The target was L-fucose mutarotase from Chloroflexota, represented by a sequence that may be a single domain of the protein. The site addressed by the minibinder comprised helical surfaces together with neighboring strands and loops. All structures were computed, and every effect on binding was inferred from the modelled interfaces rather than measured.

The target sequence was: MRTYGLVINLNDDPKVISEYKKFHKSVWPKVKSDIIDSGITQMKIFIFEATLFMYLEASEDFDFSLLANASKETKEWNKLMSILQVPVSSVKPGEWWHQLEKVYDLKW

The 78-residue binder began as: GKYKKIVKEFLTKLILYILEYLHERKEKGEEVDVAEALILAFRKVFKEKASSPDDTEALKEAFEEIFKKLMRAPPSFV

Structure prediction before any mutation:
Amino acid sequence: MRTYGLVINLNDDPKVISEYKKFHKSVWPKVKSDIIDSGITQMKIFIFEATLFMYLEASEDFDFSLLANASKETKEWNKLMSILQVPVSSVKPGEWWHQLEKVYDLKW
Amino acid sequence: GKYKKIVKEFLTKLILYILEYLHERKEKGEEVDVAEALILAFRKVFKEKASSPDDTEALKEAFEEIFKKLMRAPPSFV
Repeated sequence: MRTYGLVINLNDDPKVISEYKKFHKSVWPKVKSDIIDSGITQMKIFIFEATLFMYLEASEDFDFSLLANASKETKEWNKLMSILQVPVSSVKPGEWWHQLEKVYDLKW
Repeated sequence: GKYKKIVKEFLTKLILYILEYLHERKEKGEEVDVAEALILAFRKVFKEKASSPDDTEALKEAFEEIFKKLMRAPPSFV
């Protein structure tokens, strides 16, 4: 099992933040199935102000490059999310969500 | 400054109209096209608010920012 922490911002507008939350109360079914089929076994997204934190658990053979095989519906979802989201200033070229350094694991 | 604030206001307005359009399409059981929604949102804002050269330029900049995101939309989770 692999674990990841990721961070991104939302557009800092109360209506945009509210709409982001609304979309995630009823994620499009094909988007959800595409996430599961990629090898992601847990996904939790948290928010503080306009900053989103994502916690993932994934299978040992998971790699983020597998998400490139998304369906047409998931690609439209990603376009929608991209207009609401603002990458943090420290993202690497080709990153959208920034991967955080794991600094502690209870299993250590 | 004032110009950057106007761009940010148009950016938010375009986003909110895109969301409204997409909500209406999903309620009707129709396919979603985010790029089409952007074009429709731009037309609507332009008719409502493009009253000066500075407003028009700021709206164009906000549109371009969203358009770049749509053309570069990387694989993301949500």

The first round introduced I15Y into the binder's first helix, and predicted recognition of the target was poorer. The isoleucine had only grazed target N11, V16, I83 and L84, whereas the tyrosine lay against N11 and V16 and hydrogen-bonded to N11. Binder K69 also exchanged one backbone partner for another, but these contacts did not explain the decline.

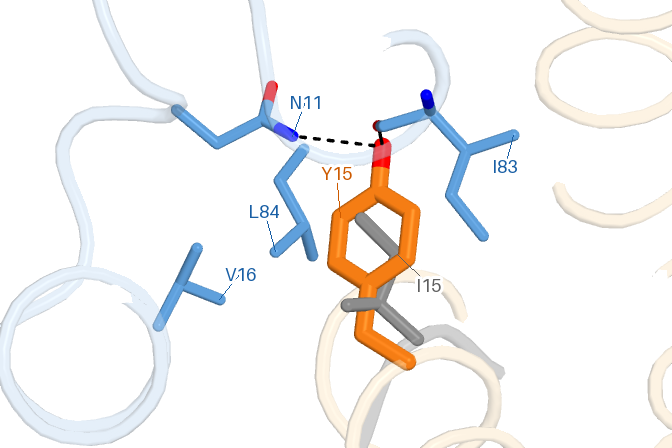
Binder mutation I15Y is shown with the old side chain in gray, the new one in orange and target N11, V16, I83 and L84 in blue. Throughout, dashed lines are the polar contacts of just the one model drawn; a bond that most other predictions lack is treated as absent in the text.

Taken alone, L19Y, one helical turn further on, was expected to bind less tightly than the current lead, still the starting design. The leucine had rested against target E19, F23 and L84; the tyrosine met K22 and F23, while binder L16 and I18 lost their contacts. The larger ring may have disturbed the seating of the helix.

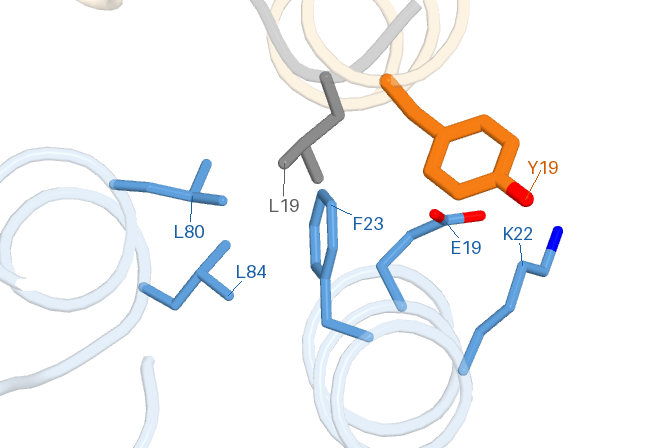
Binder mutation L19Y is shown with target E19, K22, F23, L80 and L84.

With F77K, in the binder's C-terminal tail, predicted binding deteriorated. The phenylalanine had occupied a hydrophobic patch formed by target M43, M54, L56, F64 and L67. The lysine lay instead beside target N78, S82 and W96, suggesting that a charge was poorly accommodated in that patch.

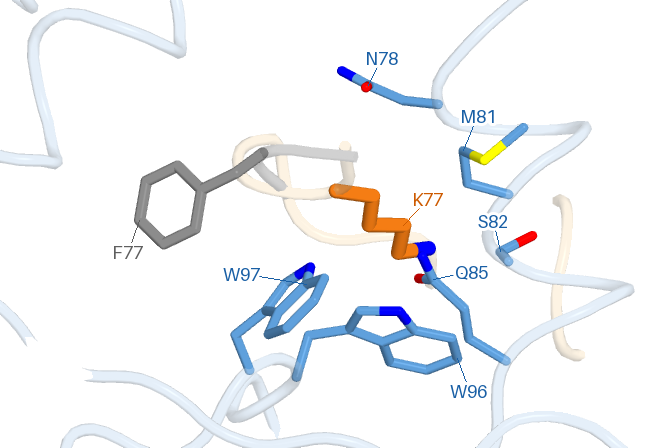
Binder mutation F77K is shown with target N78, S82, Q85 and W96, the old binder laid onto the new pose.

According to the model, V32G, in the loop after the first helix, probably left recognition intact. The valine had touched target W28, and the glycine made no lasting contact. Binder L22 and H23 also lost some packing, perhaps offset by new contacts from binder T12 and I15 to target N11.

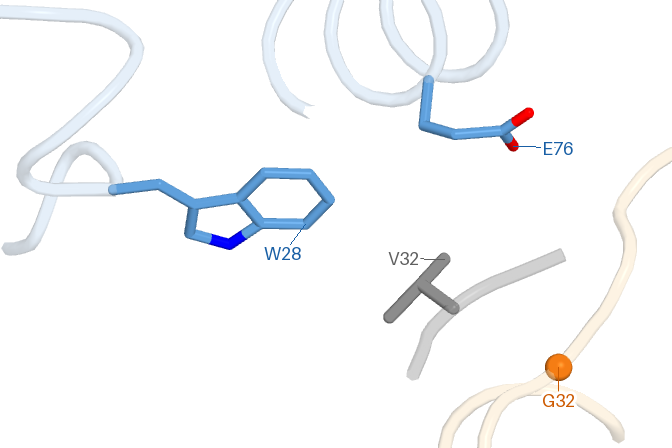
Binder mutation V32G is shown with target W28 and E76.

The L19I form of the binder was predicted to grip the target more tightly, and it became the current lead. Isoleucine met the same target residues as leucine: E19, F23 and L84. In the distant tail, binder P74 gained target S82 and binder F77 gained target I35. The branched side chain may have seated the helix differently, although the local contacts offered no clear explanation.

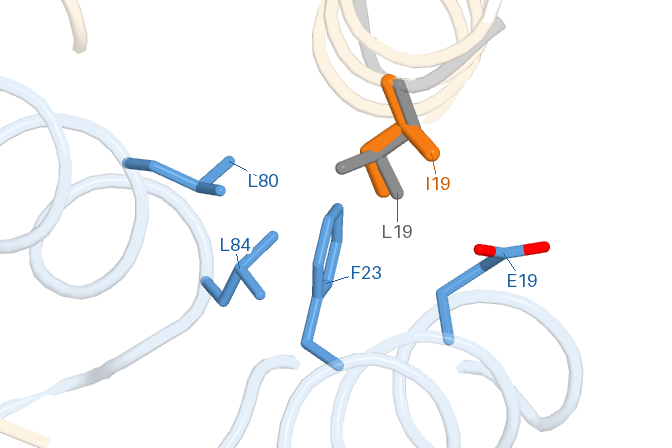
Binder mutation L19I is shown with target E19, F23, L80 and L84.

As far as predicted binding went, the tail mutation P75G was neutral and was not retained. Proline and glycine alike only brushed target L67, so removing the ring sacrificed little packing.

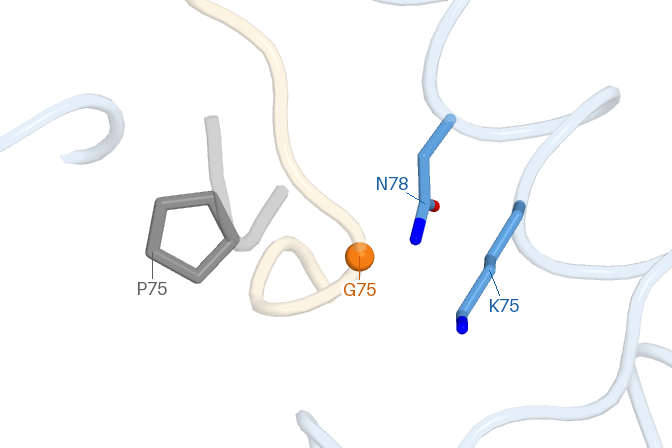
Binder mutation P75G is shown with target K75 and N78, the old binder laid onto the new pose.

In the V34L variant, altered in the second helix, modelled recognition was intact. Leucine preserved the valine's packing against target K79 and L80 but lost its backbone hydrogen bond to E76. Binder D33 also ceased to lie near that similarly charged glutamate, which may have compensated.

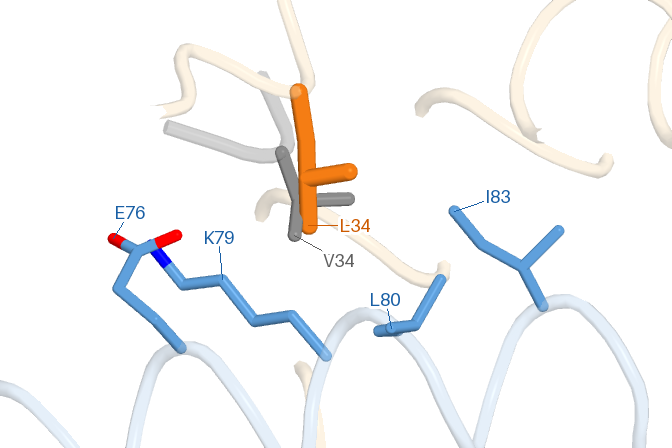
Binder mutation V34L is shown with target E76, K79, L80 and I83.

On its own, F77Q seemed likely in the model to bind as tightly as the current lead. The phenylalanine's contacts with target I35, M43, M54, L56 and L67 gave way to contacts with N78 and W96, including a hydrogen bond to W96. The aromatic ring was thus apparently dispensable. Lysine's poorer showing may have reflected its charge, though it had been tested before L19I was adopted.

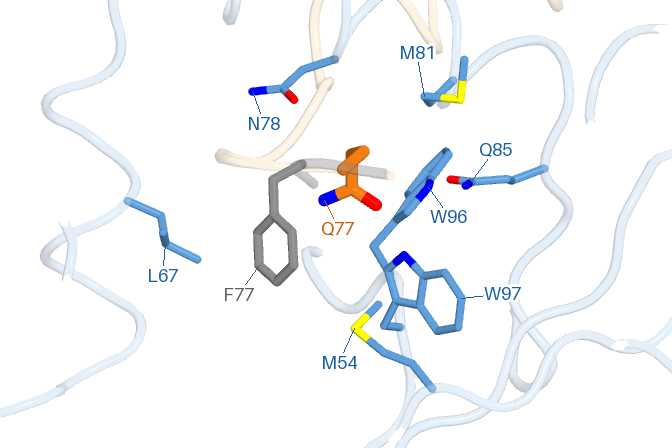
Binder mutation F77Q is shown with target M54, L67, N78, W96 and W97.

Under V34R, predicted binding deteriorated sharply. The valine had lain against target K79 and L80, with its backbone bonded to E76, but the arginine variant could not be placed reliably on the target. Since leucine had been tolerated, a long, positive side chain was plausibly unsuited to this close approach to a lysine and a leucine.

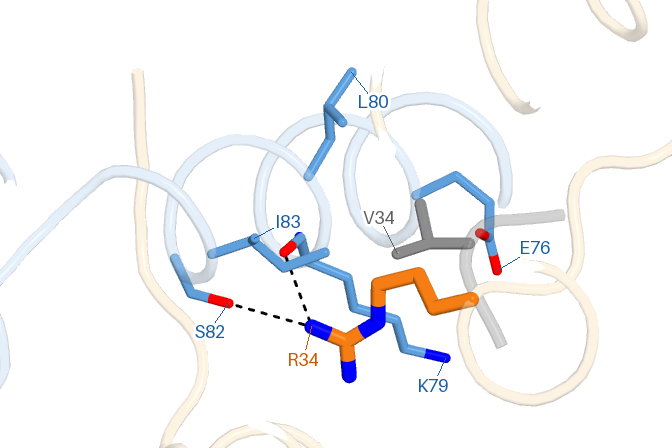
Binder mutation V34R is shown with target E76, K79, L80, S82 and I83.

The model indicated that S76N, in the tail, probably preserved recognition. The serine's backbone hydrogen bond to target N78 was replaced by packing of the asparagine against L67, and binder P74 lost target S82 and W96. The tail appeared able to trade contacts at little cost.

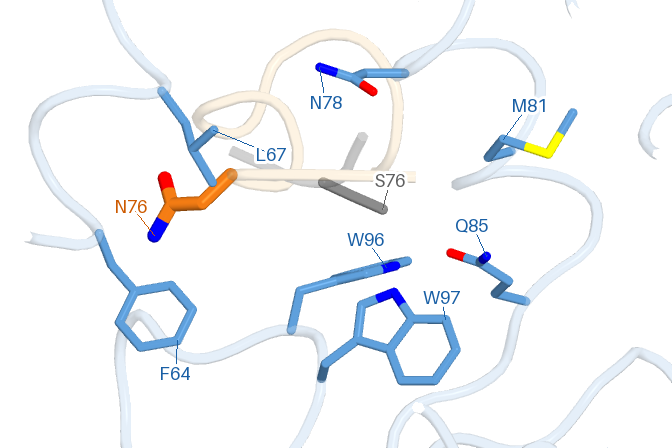
Binder mutation S76N is shown with target L67, N78, Q85 and W96.

The H23Y form, changed in the first helix, was computed to grip the target just as tightly as the current lead. Like histidine, tyrosine hydrogen-bonded to target E19 and lay against F23. It added packing with E19 and K22, while binder I19 lost target L84, and the larger ring brought no evident net gain.

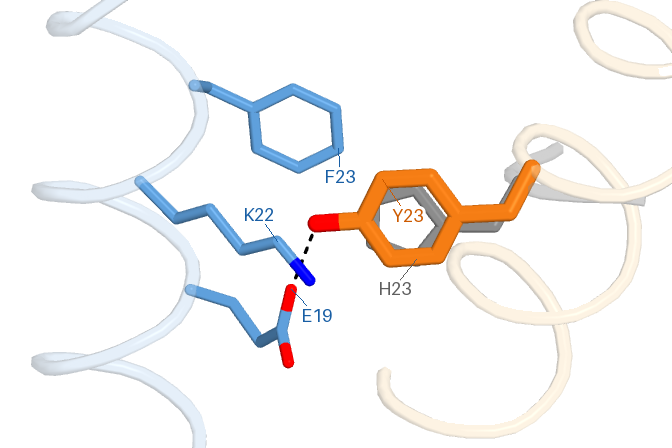
Binder mutation H23Y is shown with target E19, K22 and F23.

For predicted binding, H23R was beneficial, and it joined L19I in the current lead. The histidine's hydrogen bond to target E19 became a salt bridge, and the arginine stretched along K22 and F23. Tyrosine had reached the same residues without benefit, so charge pairing was the likely advantage, apparently outweighing the nearby positive charge of target K22.

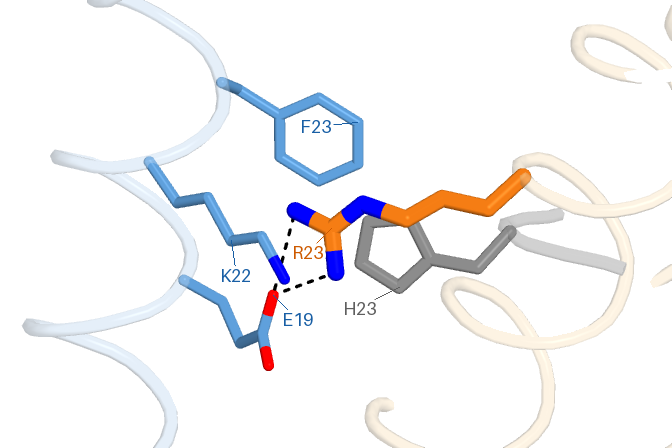
Binder mutation H23R is shown with target E19, K22 and F23.

In the P75L variant, recognition was predicted to be unchanged. In the current lead, the proline's backbone had hydrogen-bonded to target N78; the leucine merely skimmed L67, A68 and G94. Its extra hydrophobic surface seemed to find no pocket.

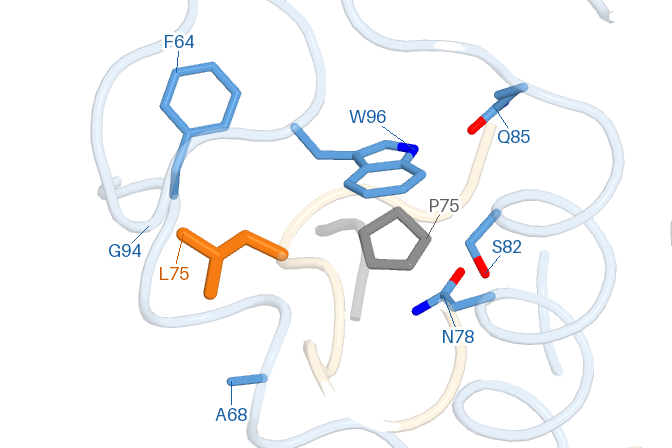
Binder mutation P75L is shown with target A68, N78, G94 and W96.

By itself, V32I was expected to bind about as tightly as the current lead. Both side chains touched target W28 and E76. Together with the glycine result, this suggested that size mattered little at this loop position.

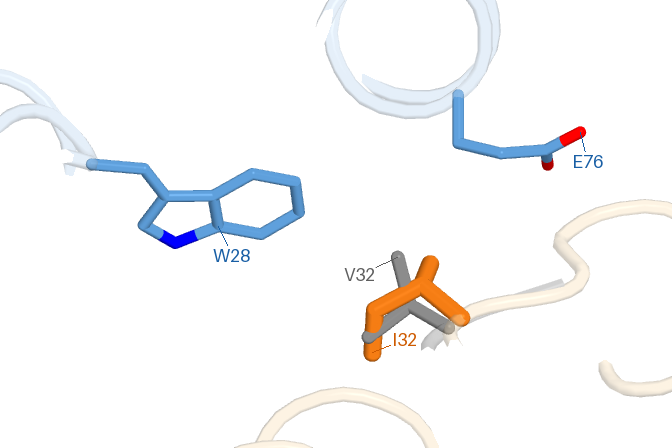
Binder mutation V32I is shown with target W28 and E76.

With F77L, modelled binding held steady. Leucine kept the phenylalanine's contacts with target M54, L56 and L67, lost M43 and F64, and formed a backbone hydrogen bond to W97. A smaller hydrophobic residue evidently sufficed for this patch.

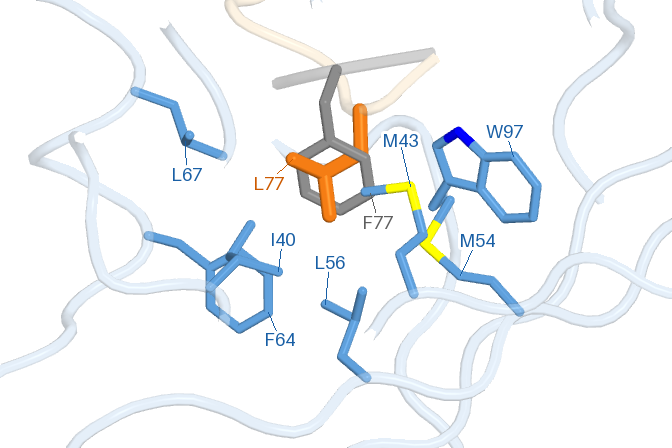
Binder mutation F77L is shown with target M43, M54, L56, F64, L67 and W97.

In the model, S76W probably left recognition as it was. Whereas serine had touched only target L67, tryptophan also reached L6, M54 and F64. Binder F77 lost target F64, however, so the adjacent aromatic residues may have been competing for one surface.

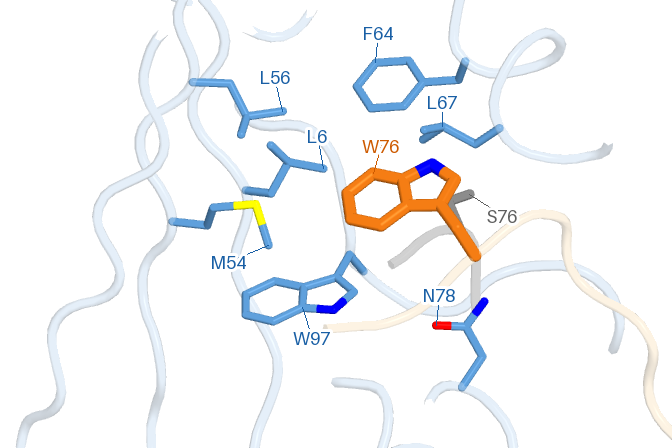
Binder mutation S76W is shown with target L6, M54, F64 and L67.

The P75V form was predicted to hold the target as firmly as the current lead. The valine lay against target A68 and lacked the proline's backbone bond to N78, while binder S76 lost target L67. Again, little seemed to depend on the side chain at position 75.

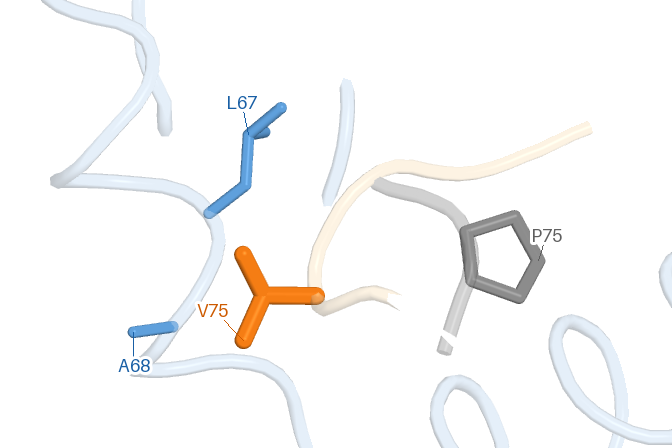
Binder mutation P75V is shown with target L67 and A68, the old binder laid onto the new pose.

Where computed binding was concerned, E31D, in the loop after the first helix, was neutral. The glutamate had formed a salt bridge with target K72, which the shorter aspartate did not maintain. Unlike the pairing at binder position 23, this one appeared to contribute little.

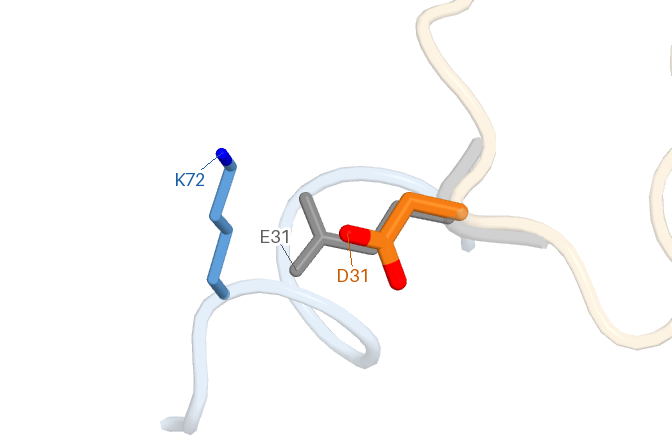
Binder mutation E31D is shown with target K72.

In the V78F variant, altered at the binder's last residue, predicted recognition was better, and the mutation was retained. The valine had touched target M43 and I45, with backbone hydrogen bonds to Q85 and W97. The phenylalanine kept M43 and I45 and extended to H24, V27, V31, I35 and W77, its backbone now bonding to target Y20, H24 and N78. Binder R72 and P74 also gained hydrogen bonds to the backbone of target E95 and to W96, respectively. The ring probably filled a largely hydrophobic pocket that valine had left partly empty, although the tail's rearrangement may also have contributed.

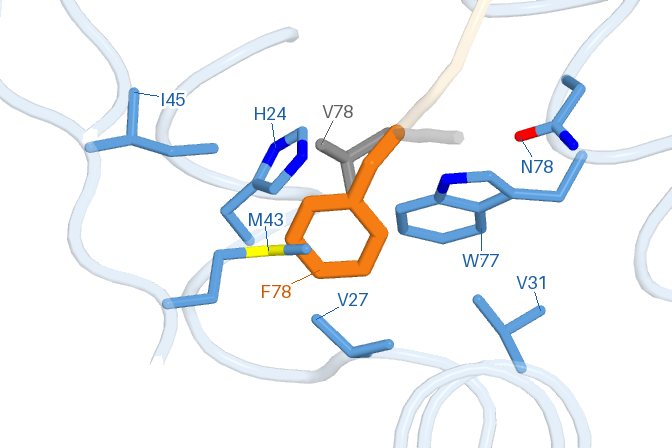
Binder mutation V78F is shown with target H24, V27, V31, M43, I45, W77 and N78.

The best design overall combined L19I, H23R and V78F. It was predicted to bind far better than the starting design, and its interface was modelled with confidence.

Its sequence was: GKYKKIVKEFLTKLILYIIEYLRERKEKGEEVDVAEALILAFRKVFKEKASSPDDTEALKEAFEEIFKKLMRAPPSFF

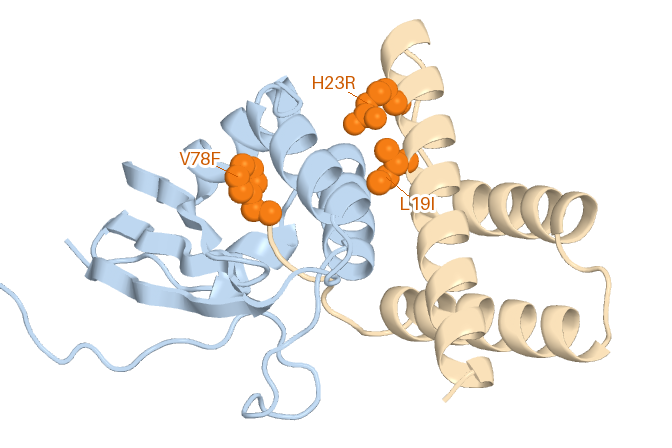
The final complex is shown with the target in pale blue, the binder in pale orange and the side chains that differ from the start as orange spheres.

Overall, the predictions favored a binder supported by both its helices and its tail. On the first helix, they preferred isoleucine at position 19 against target E19 and F23, and arginine at 23 to pair with E19. In the tail, they favored phenylalanine at 78, in the pocket lined by target V31, I35, M43, I45 and W77, and an uncharged residue at 77. Position 34 was suited by an aliphatic side chain against target K79 and L80. Binder L22, K26, I66, K69 and L70 also contacted the target but were never varied, while positions 31, 32, 75 and 76 tolerated every substitution tried. The predictions argued against tyrosine at binder positions 15 and 19, lysine at 77 and, most strongly, arginine at 34.